Engineering a nanobody against a MerR-family regulatory protein from Verrucomicrobiaceae

One arginine, halfway along a target helix, sat under two different loops of the starting nanobody and met both an aromatic ring and an acid there. It belongs to a MerR HTH family regulatory protein from Verrucomicrobiaceae, one of a family of DNA-binding transcription regulators. The sequence modelled may be a single domain of it.

Target sequence: MSSAHSSPLPYESAETETRYSLEVIAELTGVDTATILHYREAGFIPPAERSPASQAIFDQEDLRQLRRIEHLRANCAVNDQGLRLILNLLDEVESLRQQVRQRW

Starting nanobody: QVQLVQSGGGLVQAGGSLRLSCAASVRNFSLYYVGWYRQAPGKQRELVADILANGRAVYADSGKGRFTISRDNAKNTVYLQMNRLKPEDTAVYYCHAEHVLLFTIEAWGQGTQVTVSS

The two are predicted to dock like this:
């Protein structure tokens, strides 16, 4: 009964490393491509590597972040500075939630 | 904590229809992205349908044109209508909910078997 419960068989790093093109992630999120590129340039969804090829490649984390950003933009009047603060706070909440779950 | 309870499913002849339901135990269901996934024996779990933040539905190619996802926020329920079913649609179907701001707040339904006989 050790960490065998952690056998998250649906997810393996090599097989779960889904990559999206700019057009596909725009389709999945409903966000136009120009806006997505703005978020990347502004550092809201930084690429995994600093290369020109990485600028047009998106992963699952980028998908979740784009959904989060668009929800905030659709429901709050927030500029980029405010968005950055809120996203940082949300990241802290997520981190604290993980710490609490690990102690249970 | 989010709990998802599924209903529907079962055995159906090819060409038939089924409607899957998934009820969520949350206060603000509209704050959750919801979708349907499926897993056939020996295969990875795959997306079937999802509802985007703007309310538009997205479908995997395998079910496009045959499946319809919908949600009723007043009843905290998401549905998957599956028409013109094929034997290759046989799988365990799972609903999924993920909070729009705190994605570690998520849950999976218990799964429901859909079996399509030829």
């Amino acid at each position: 009964m050790s960490s065998a419960h952690s056998s998250p068989l649906p997810y393996e790093s090599a097989e779960t490393e889904t990559r999206y093109s700019l057009e596909v992630i725009a389709e999945l999120t409903g966000v136009d491509t120009a806006t997505i590129l703005h978020y990347r340039e502004a550092g809201f969804i930084p690429p995994a590597e600093r290369s020109p090829a990485s600028q047009a490649i998106f992963d699952q984390e980028d998908l979740r972040q784009l959904r989060r950003i668009e929800h905030l933009r659709a429901n709050c009047a927030v500029n980029d500075q405010g968005l950055r603060l809120i996203l940082n706070l949300l990241d802290e909440v997520e981190s604290l939630r993980q710490q609490v779950r690990q102690r249970w | 904590q989010v709990q998802l309870v599924q209903s529907g499913g079962g055995l159906v002849q090819a060409g038939g229809s089924l409607r899957l339901s998934c009820a969520a135990s949350v206060r603000n269901f509209s704050l959750y992205y919801v979708g349907w996934y499926r897993q056939a024996p020996g295969k990875q779990r795959e997306l079937v349908a999802d509802i985007l933040a703007n309310g538009r539905a997205v479908y995997a190619d395998s079910g496009k044109g045959r499946f319809t996802i919908s949600r009723d926020n007043a009843k905290n329920t998401v549905y998957l209508q599956m028409n013109r079913l094929k034997p290759e649609d046989t799988a365990v179907y799972y609903c999924h909910a993920e909070h729009v701001l705190l994605f570690t707040i998520e849950a999976w339904g218990q799964g429901t078997q859909v079996t399509v006989s030829s």

Residues are numbered sequentially along each chain, not by an antibody scheme. The arginine is target Arg67. Around it lie Arg64, Arg68, Arg97 and Arg101, the acid Glu94, and a greasy strip formed by Leu72, Leu90 and Val93, with His71 alongside. In the starting design, binder Tyr33 (CDR1) and Asp50 (CDR2) met Arg67, while CDR3 ran over the other arginines, the greasy strip and Glu94. Every structure and every outcome below was computed, not measured; they are plausible predictions that no experiment has checked. Each mutant was compared with the reference, meaning the best design so far.

Judged against the reference, Leu102Gly was predicted to confer diminished binding to the target. Leu102, in CDR3, had rested against target Leu90, Val93 and Glu94. With glycine the model settled on no reliable placement. Glycine has no side chain to cover that greasy surface, which probably explains the loss. The reference stayed as it was.

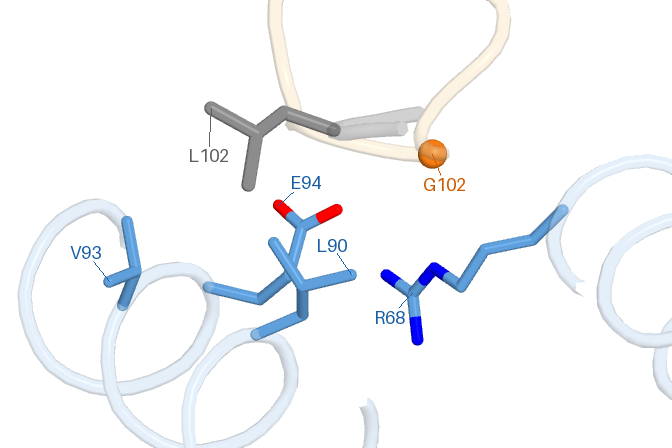
Leu102Gly laid onto the earlier design's pose, with the old side chain in gray, the new residue in orange and target Arg68, Leu90, Val93 and Glu94 in blue. Each close-up shows one of several predicted models, with close polar atoms joined by dashes; the text follows the consensus of the predictions, so the two can differ.

In our computational screen, Asn54Met/Leu101Ile was predicted to weaken binding. Asn54 (CDR2) had no steady contact with the target. Leu101 (CDR3) had made a backbone hydrogen bond to Arg68 and lain against His71, Leu72 and Leu90. The mutant gave no dependable pose, so the contacts cannot say which edit did the harm. Neither was kept.

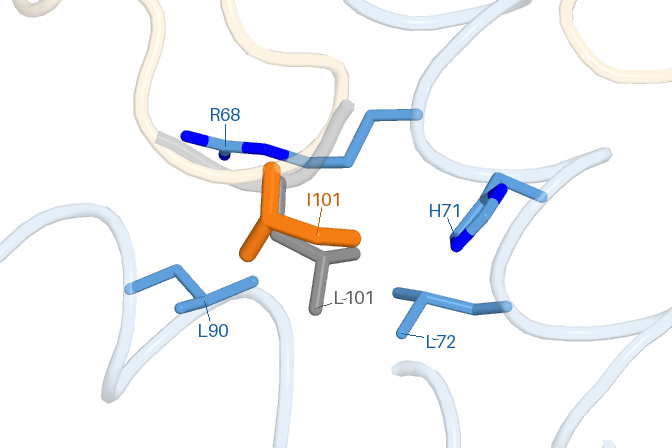
Leu101Ile beside target Arg68, His71, Leu72 and Leu90.

Honestly, the Thr104Ser/Glu106Tyr mutant looked like an improvement, as far as the model could predict. Thr104 (CDR3) had hydrogen-bonded to Glu94 through its backbone and to Glu94 and Arg97 through its side chain, and had also rested on Glu94. Ser104 kept the hydrogen bonds, presumably because it keeps the hydroxyl, but lost the packing. Glu106, also in CDR3, had touched nothing steadily; Tyr106 brushed Tyr11 of the target. The pose shifted, and these modest changes do not fully explain the gain or assign it to one edit. Both edits were carried forward into a new reference.

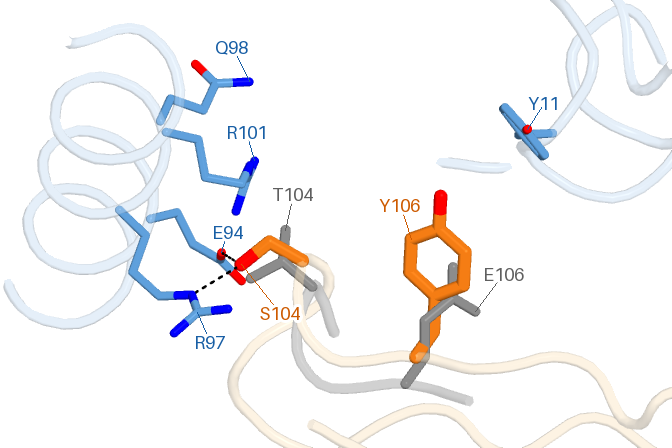
Thr104Ser and Glu106Tyr, with target Tyr11, Glu94, Arg97, Gln98 and Arg101.

The Tyr33Phe/Leu52Ile variant probably bound as strongly as the reference, by prediction. Tyr33 had used its side chain to hydrogen-bond the backbone of Arg67 while stacking against that residue; Phe33 kept only the packing, having no hydroxyl. Leu52 (CDR2) had grazed Leu28, Thr29, Gly30 and Arg67, whereas Ile52 settled on Thr29. Binder Ala53 gained contact with Glu70, and Leu101 with Arg68. These gains may have offset the lost hydrogen bond. The reference was unchanged.

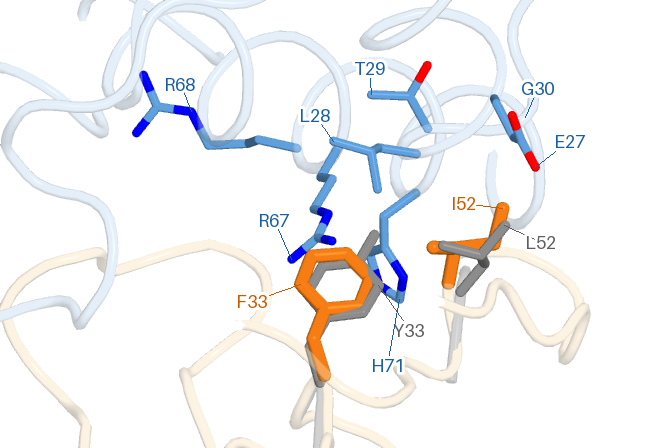
Tyr33Phe and Leu52Ile, with target Glu27, Leu28, Thr29, Gly30, Arg67, Arg68 and His71.

Judged against the reference, Asn54Asp/Leu101Phe was predicted to confer diminished binding. Neither Asn54 nor Asp54 held a steady contact. Phe101 preserved everything Leu101 had: the backbone hydrogen bond to Arg68 and the packing against His71, Leu72 and Leu90. The pose moved, and Ala53 came to rest on His71. The contacts therefore do not explain the loss, though the bulkier ring may fit less comfortably. Both edits were dropped.

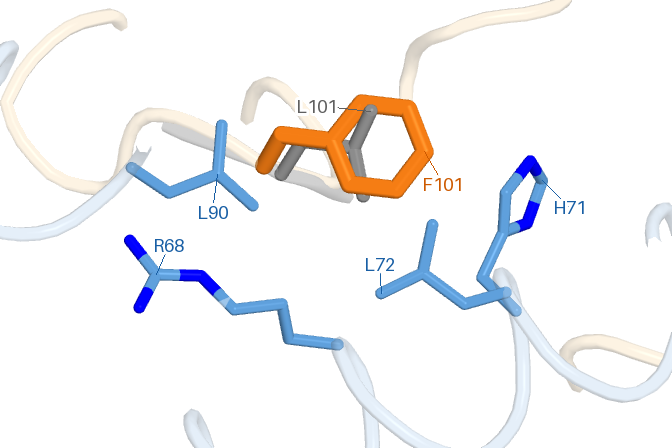
Leu101Phe beside target Arg68, His71, Leu72 and Leu90.

In our computational screen, Leu101Lys/Phe103Pro was predicted to weaken binding by a large margin. Besides the Leu101 contacts already described, the reference had Phe103 (CDR3) lying against Arg64 and Arg68, with its backbone hydrogen-bonded to Glu94. The mutant produced no trustworthy pose. Lysine would bring a positive charge to a greasy patch beside an arginine, a likely part of the problem, but the two edits cannot be separated. The reference stood.

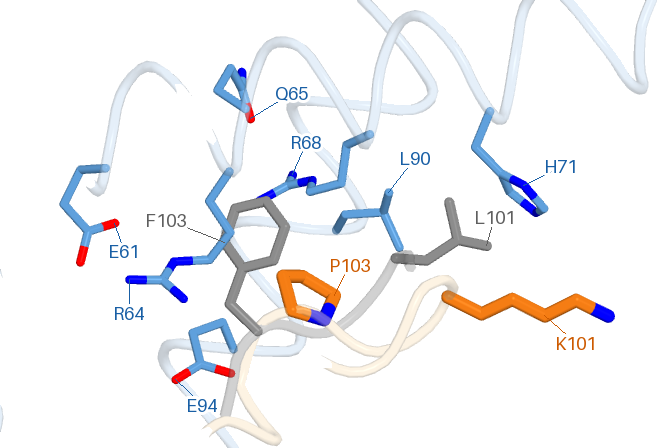
Leu101Lys and Phe103Pro, with target Glu61, Arg64, Gln65, Arg68, His71, Leu90 and Glu94.

Honestly, the Val100Thr mutant looked like a step backward in the predictions. Val100 (CDR3) had rested on His71. Thr100 did the same and added a side-chain hydrogen bond to it, while the pose shifted and Ala53 also reached His71. On contacts alone this should have been no worse. One possible reason is the cost of placing a polar hydroxyl where a greasy side chain had sat. Valine remained.

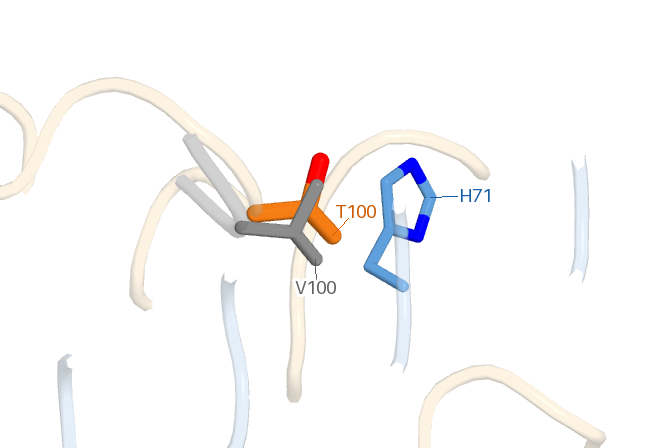
Val100Thr beside target His71.

The Phe103Glu/Ser104Glu variant probably bound much less strongly, according to the model. Phe103 had covered Arg64 and Arg68, and both residues had hydrogen-bonded Glu94 through their backbones, with Ser104 adding side-chain hydrogen bonds to Glu94 and Arg97. No convincing pose emerged for the double mutant. Two new acids so near Glu94 would be expected to repel it, despite the arginines nearby. Neither edit was kept.

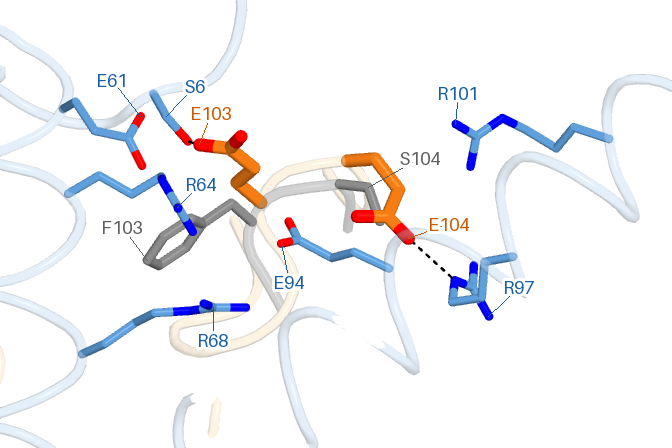
Phe103Glu and Ser104Glu, with target Ser6, Glu61, Arg64, Arg68, Glu94, Arg97 and Arg101.

Judged against the reference, Leu52Tyr/Glu98Leu was predicted to confer improved binding. Leu52 had made only glancing contacts; Tyr52 lay against His71 and hydrogen-bonded it. Glu98 (CDR3) had formed a salt bridge with Arg64, which Leu98 gave up for packing against Tyr11 and Arg64. Binder His96 also gained contact with Tyr11. Tyrosine's larger, partly polar side chain plausibly reached more of the target than leucine's, but the edits were not tested apart. Both entered the new reference.

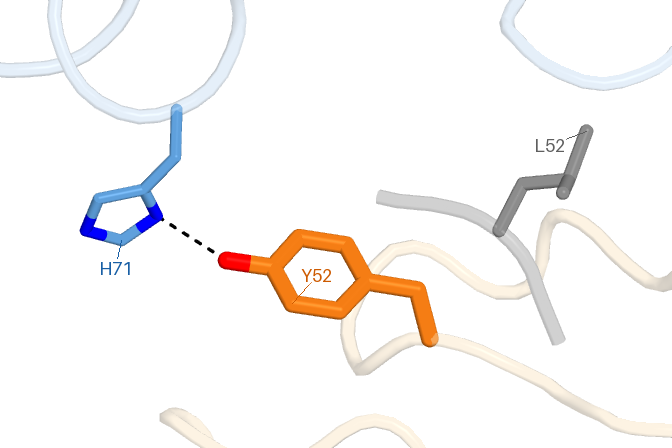
Leu52Tyr beside target His71, with the old binder laid onto the new pose.

In our computational screen, Tyr33Asp was predicted to strengthen binding by a large margin. In the reference, Tyr33 had merely lain against Arg67; Asp33 formed a salt bridge with it. The pose shifted, and Tyr52 now rested on Arg67 and hydrogen-bonded the backbone of Leu28 through its side chain. This was a single edit, so the gain belongs to it, and the pairing of opposite charges is the likeliest reason. Asp33 was carried forward.

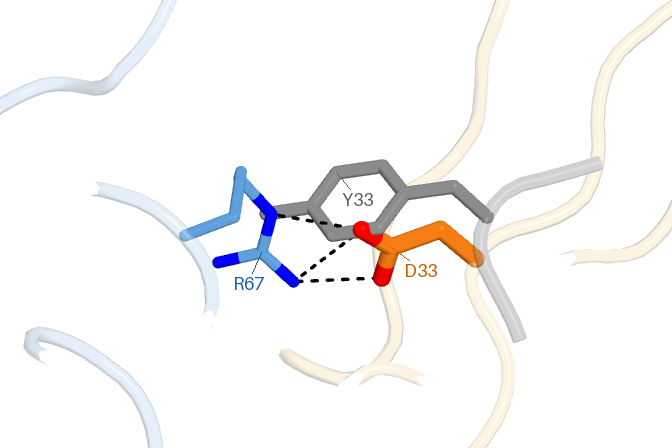
Tyr33Asp beside target Arg67.

Honestly, the Asn54Asp/Ser104Thr mutant looked like a large step backward, by prediction. Asp54 grazed Arg67 just as Asn54 had. Thr104 kept the hydrogen bonds of Ser104 to Glu94 and Arg97, added a backbone one to Arg101, and rested on Glu94 and Gln98. The pose shifted, and binder Arg56 (CDR2) lost its packing against Thr29. That small loss hardly accounts for so large a drop, and the contacts offer no better explanation. Asn54 and Ser104 stayed.

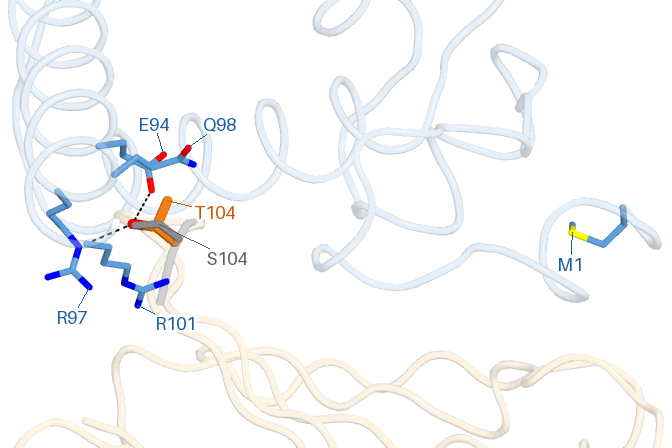
Ser104Thr, with target Met1, Glu94, Arg97, Gln98 and Arg101.

The Tyr52Asp/Phe103Thr variant probably bound far less strongly, in the model's estimate. Asp52 gained a salt bridge with Arg67 but lost Tyr52's hydrogen bond to the backbone of Leu28. Thr103 kept the backbone hydrogen bond to Glu94, added one from its side chain, and touched Tyr11, yet no longer covered Arg64 and Arg68. Arg56 also lost its hydrogen bond to the backbone of Glu27. Losing two aromatic rings from an arginine-rich surface may have cost more than the new polar contacts returned. The reference held.

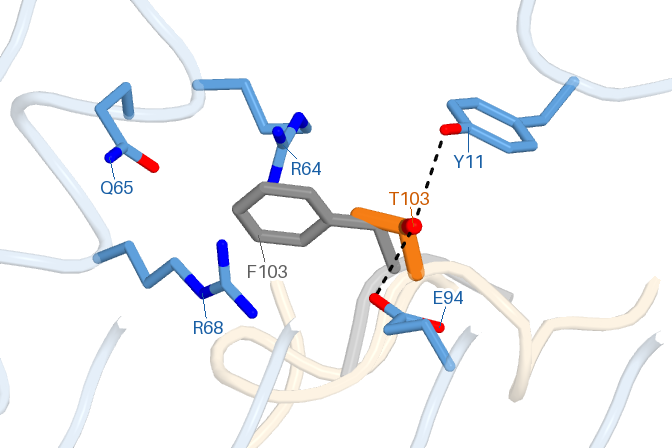
Phe103Thr, with target Tyr11, Arg64, Gln65, Arg68 and Glu94.

Judged against the reference, Tyr52His/Phe103Ser was predicted to confer greatly diminished binding. His52 still rested on Arg67 and hydrogen-bonded Glu70, but the link to the backbone of Leu28 was gone. Ser103 made backbone and side-chain hydrogen bonds to Glu94 while losing the cover over Arg64 and Arg68. The pose shifted, and Leu102 gained contact with Leu90. Serine is probably too small to replace the ring at 103, though His52 may share the blame. Neither edit was retained.

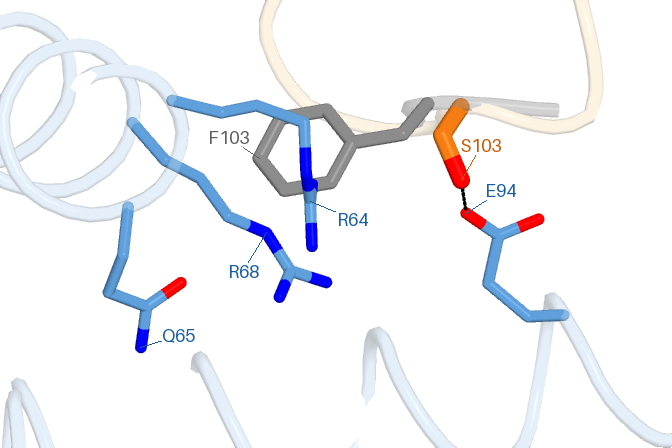
Phe103Ser, with target Arg64, Gln65, Arg68 and Glu94.

In our computational screen, Arg56Tyr/Phe103Trp was predicted to strengthen binding. Arg56 had hydrogen-bonded the backbones of Glu27 and Leu28 and lain on Thr29 and Gly30; Tyr56 kept the packing and the Glu27 hydrogen bond. Trp103 covered Gln65 as well as Arg64 and Arg68, and its backbone still held Glu94. The pose shifted, and Leu101 came to rest on Arg68. Tryptophan's broader aromatic surface may have helped, but the pair was tested only together. Both edits joined the reference.

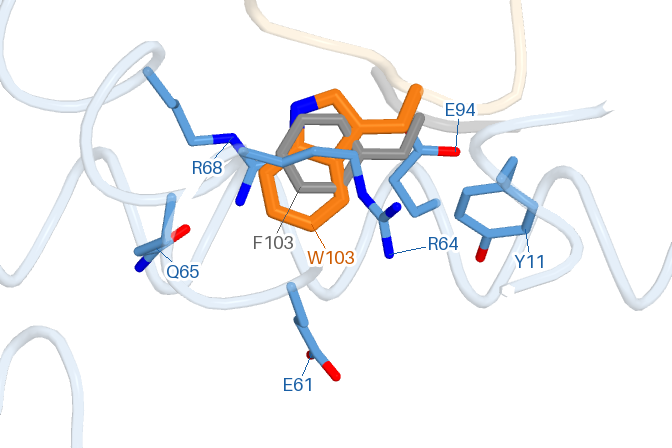
Phe103Trp, with target Tyr11, Glu61, Arg64, Gln65, Arg68 and Glu94.

Honestly, the Tyr52Ser/Leu101Asn mutant looked like a large step backward in the predictions. Tyr52 had hydrogen-bonded the backbone of Leu28 and rested on Thr29 and Arg67; Ser52 kept only Arg67. Asn101 retained the backbone hydrogen bond to Arg68, but of Leu101's packing on Arg68, His71, Leu72 and Leu90 only Leu90 survived. In the shifted pose, Asp50 gained a salt bridge with Arg67, Gln44 a hydrogen bond to Ser13, and Tyr56 a backbone hydrogen bond to Arg67. Leu31 (CDR1) left His71, and Tyr56 lost the Glu27 backbone. Smaller, more polar side chains probably left too much surface uncovered. Both edits were rejected.

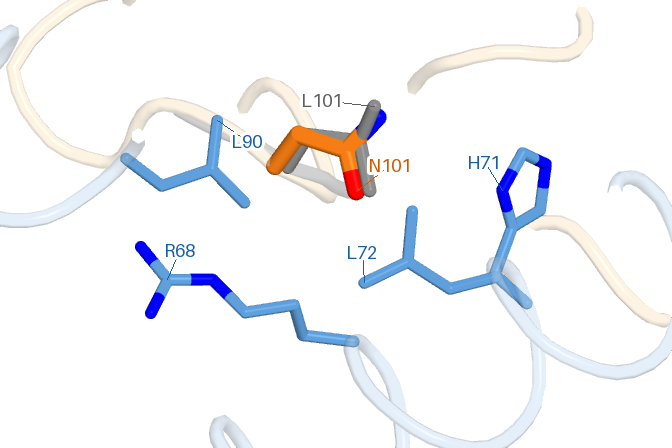
Leu101Asn beside target Arg68, His71, Leu72 and Leu90.

The Tyr52Leu/Tyr106Glu variant probably bound as strongly as the reference, by prediction. Leu52 kept only the contact with Arg67, and Glu106 lost the packing that Tyr106 had found on Leu9. The salt bridge to Arg67 passed from Asp33 to Asp50, binder Lys64 formed another with Glu27, and Leu101 let go of Arg68. The new charge pairs may have compensated for the lost packing. The reference kept both tyrosines.

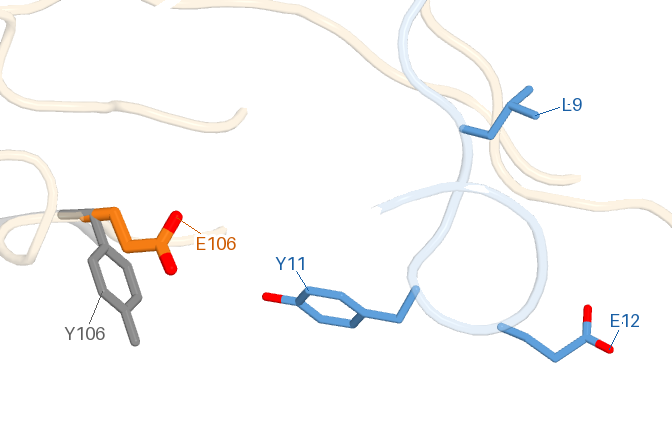
Tyr106Glu, with target Leu9, Tyr11 and Glu12.

Judged against the reference, Trp103Glu/Ile105Val was predicted to confer diminished binding. Glu103 kept the backbone hydrogen bond to Glu94 but lost the packing on Arg64, Gln65 and Arg68. Val105 (CDR3) only skimmed Arg97, where Ile105 had rested firmly. Tyr37 gained contact with Leu9 and Pro10. Repulsion between Glu103 and nearby Glu94 is a likely contributor, though the shorter Val105 may matter too. Neither edit was carried forward.

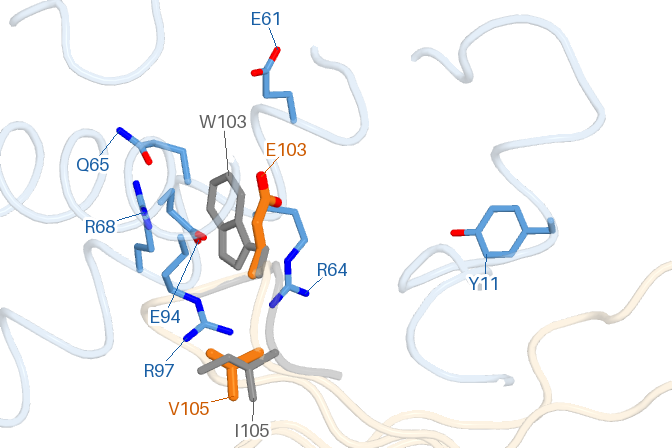
Trp103Glu and Ile105Val, with target Tyr11, Glu61, Arg64, Gln65, Arg68, Glu94 and Arg97.

In our computational screen, Ala53Gly was predicted to leave binding unchanged. Ala53 (CDR2) had lightly touched Arg67 and His71; Gly53 kept only the light touch on Arg67, and the pose shifted. So little contact was at stake that the flat result is unsurprising. Alanine stayed in the reference.

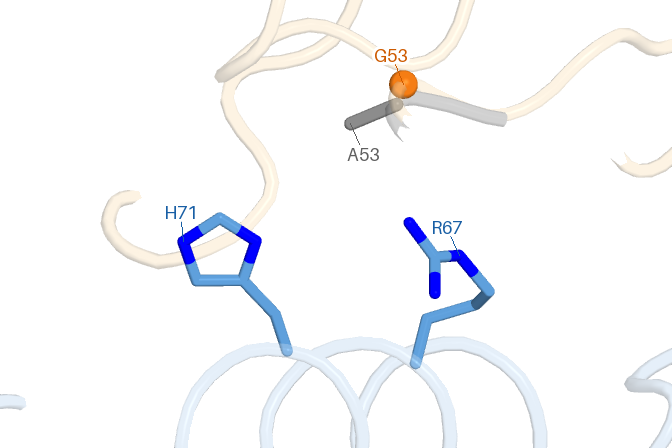
Ala53Gly beside target Arg67 and His71.

The best design overall was therefore the Arg56Tyr/Phe103Trp mutant, which also carried Tyr33Asp, Leu52Tyr, Glu98Leu, Thr104Ser and Glu106Tyr. It was predicted to bind far better than the starting nanobody, with a confidently modelled interface.

Final design: QVQLVQSGGGLVQAGGSLRLSCAASVRNFSLYDVGWYRQAPGKQRELVADIYANGYAVYADSGKGRFTISRDNAKNTVYLQMNRLKPEDTAVYYCHALHVLLWSIYAWGQGTQVTVSS

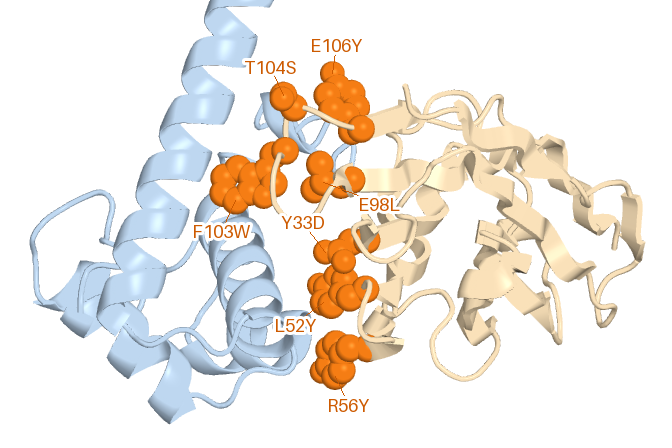
The whole final complex, target in pale blue and binder in pale orange, with the side chains that differ from the start shown as orange spheres.

What the predictions favor against this target is a CDR3 that is greasy where the target is greasy and aromatic where it is rich in arginine. Leucine at 102 covers Leu90, Val93 and Glu94, and glycine there was worse on its own. Leucine at 101 serves Arg68, His71, Leu72 and Leu90; isoleucine, phenylalanine, lysine and asparagine all came out worse, though always with a second edit. Valine at 100 was preferred to threonine in a direct test. Position 103 seems to want a large aromatic ring over Arg64 and Arg68, with tryptophan the current choice. Proline, threonine, serine and glutamate all fared worse there, again in company, and an acid also faces Glu94.

The clearest single lesson is an acid at position 33 to pair with Arg67. At 52, tyrosine is favored, while aspartate, histidine and serine appeared in much weaker pairs. Leucine at 52 held level when paired with Tyr106Glu, so neither that tyrosine nor the one at 106 looks indispensable. Serine at 104 holds Glu94 and Arg97 and is the safer choice over threonine, on paired evidence only. Tyrosine at 56 and leucine at 98 arrived in favorable pairs and remain unproven individually, while isoleucine at 105 is best left alone. Position 53 tolerates glycine, and no edit at 54 has earned a place. Above all, the predictions advise against small or polar replacements along the 101 to 103 stretch, and against new acids beside Glu94.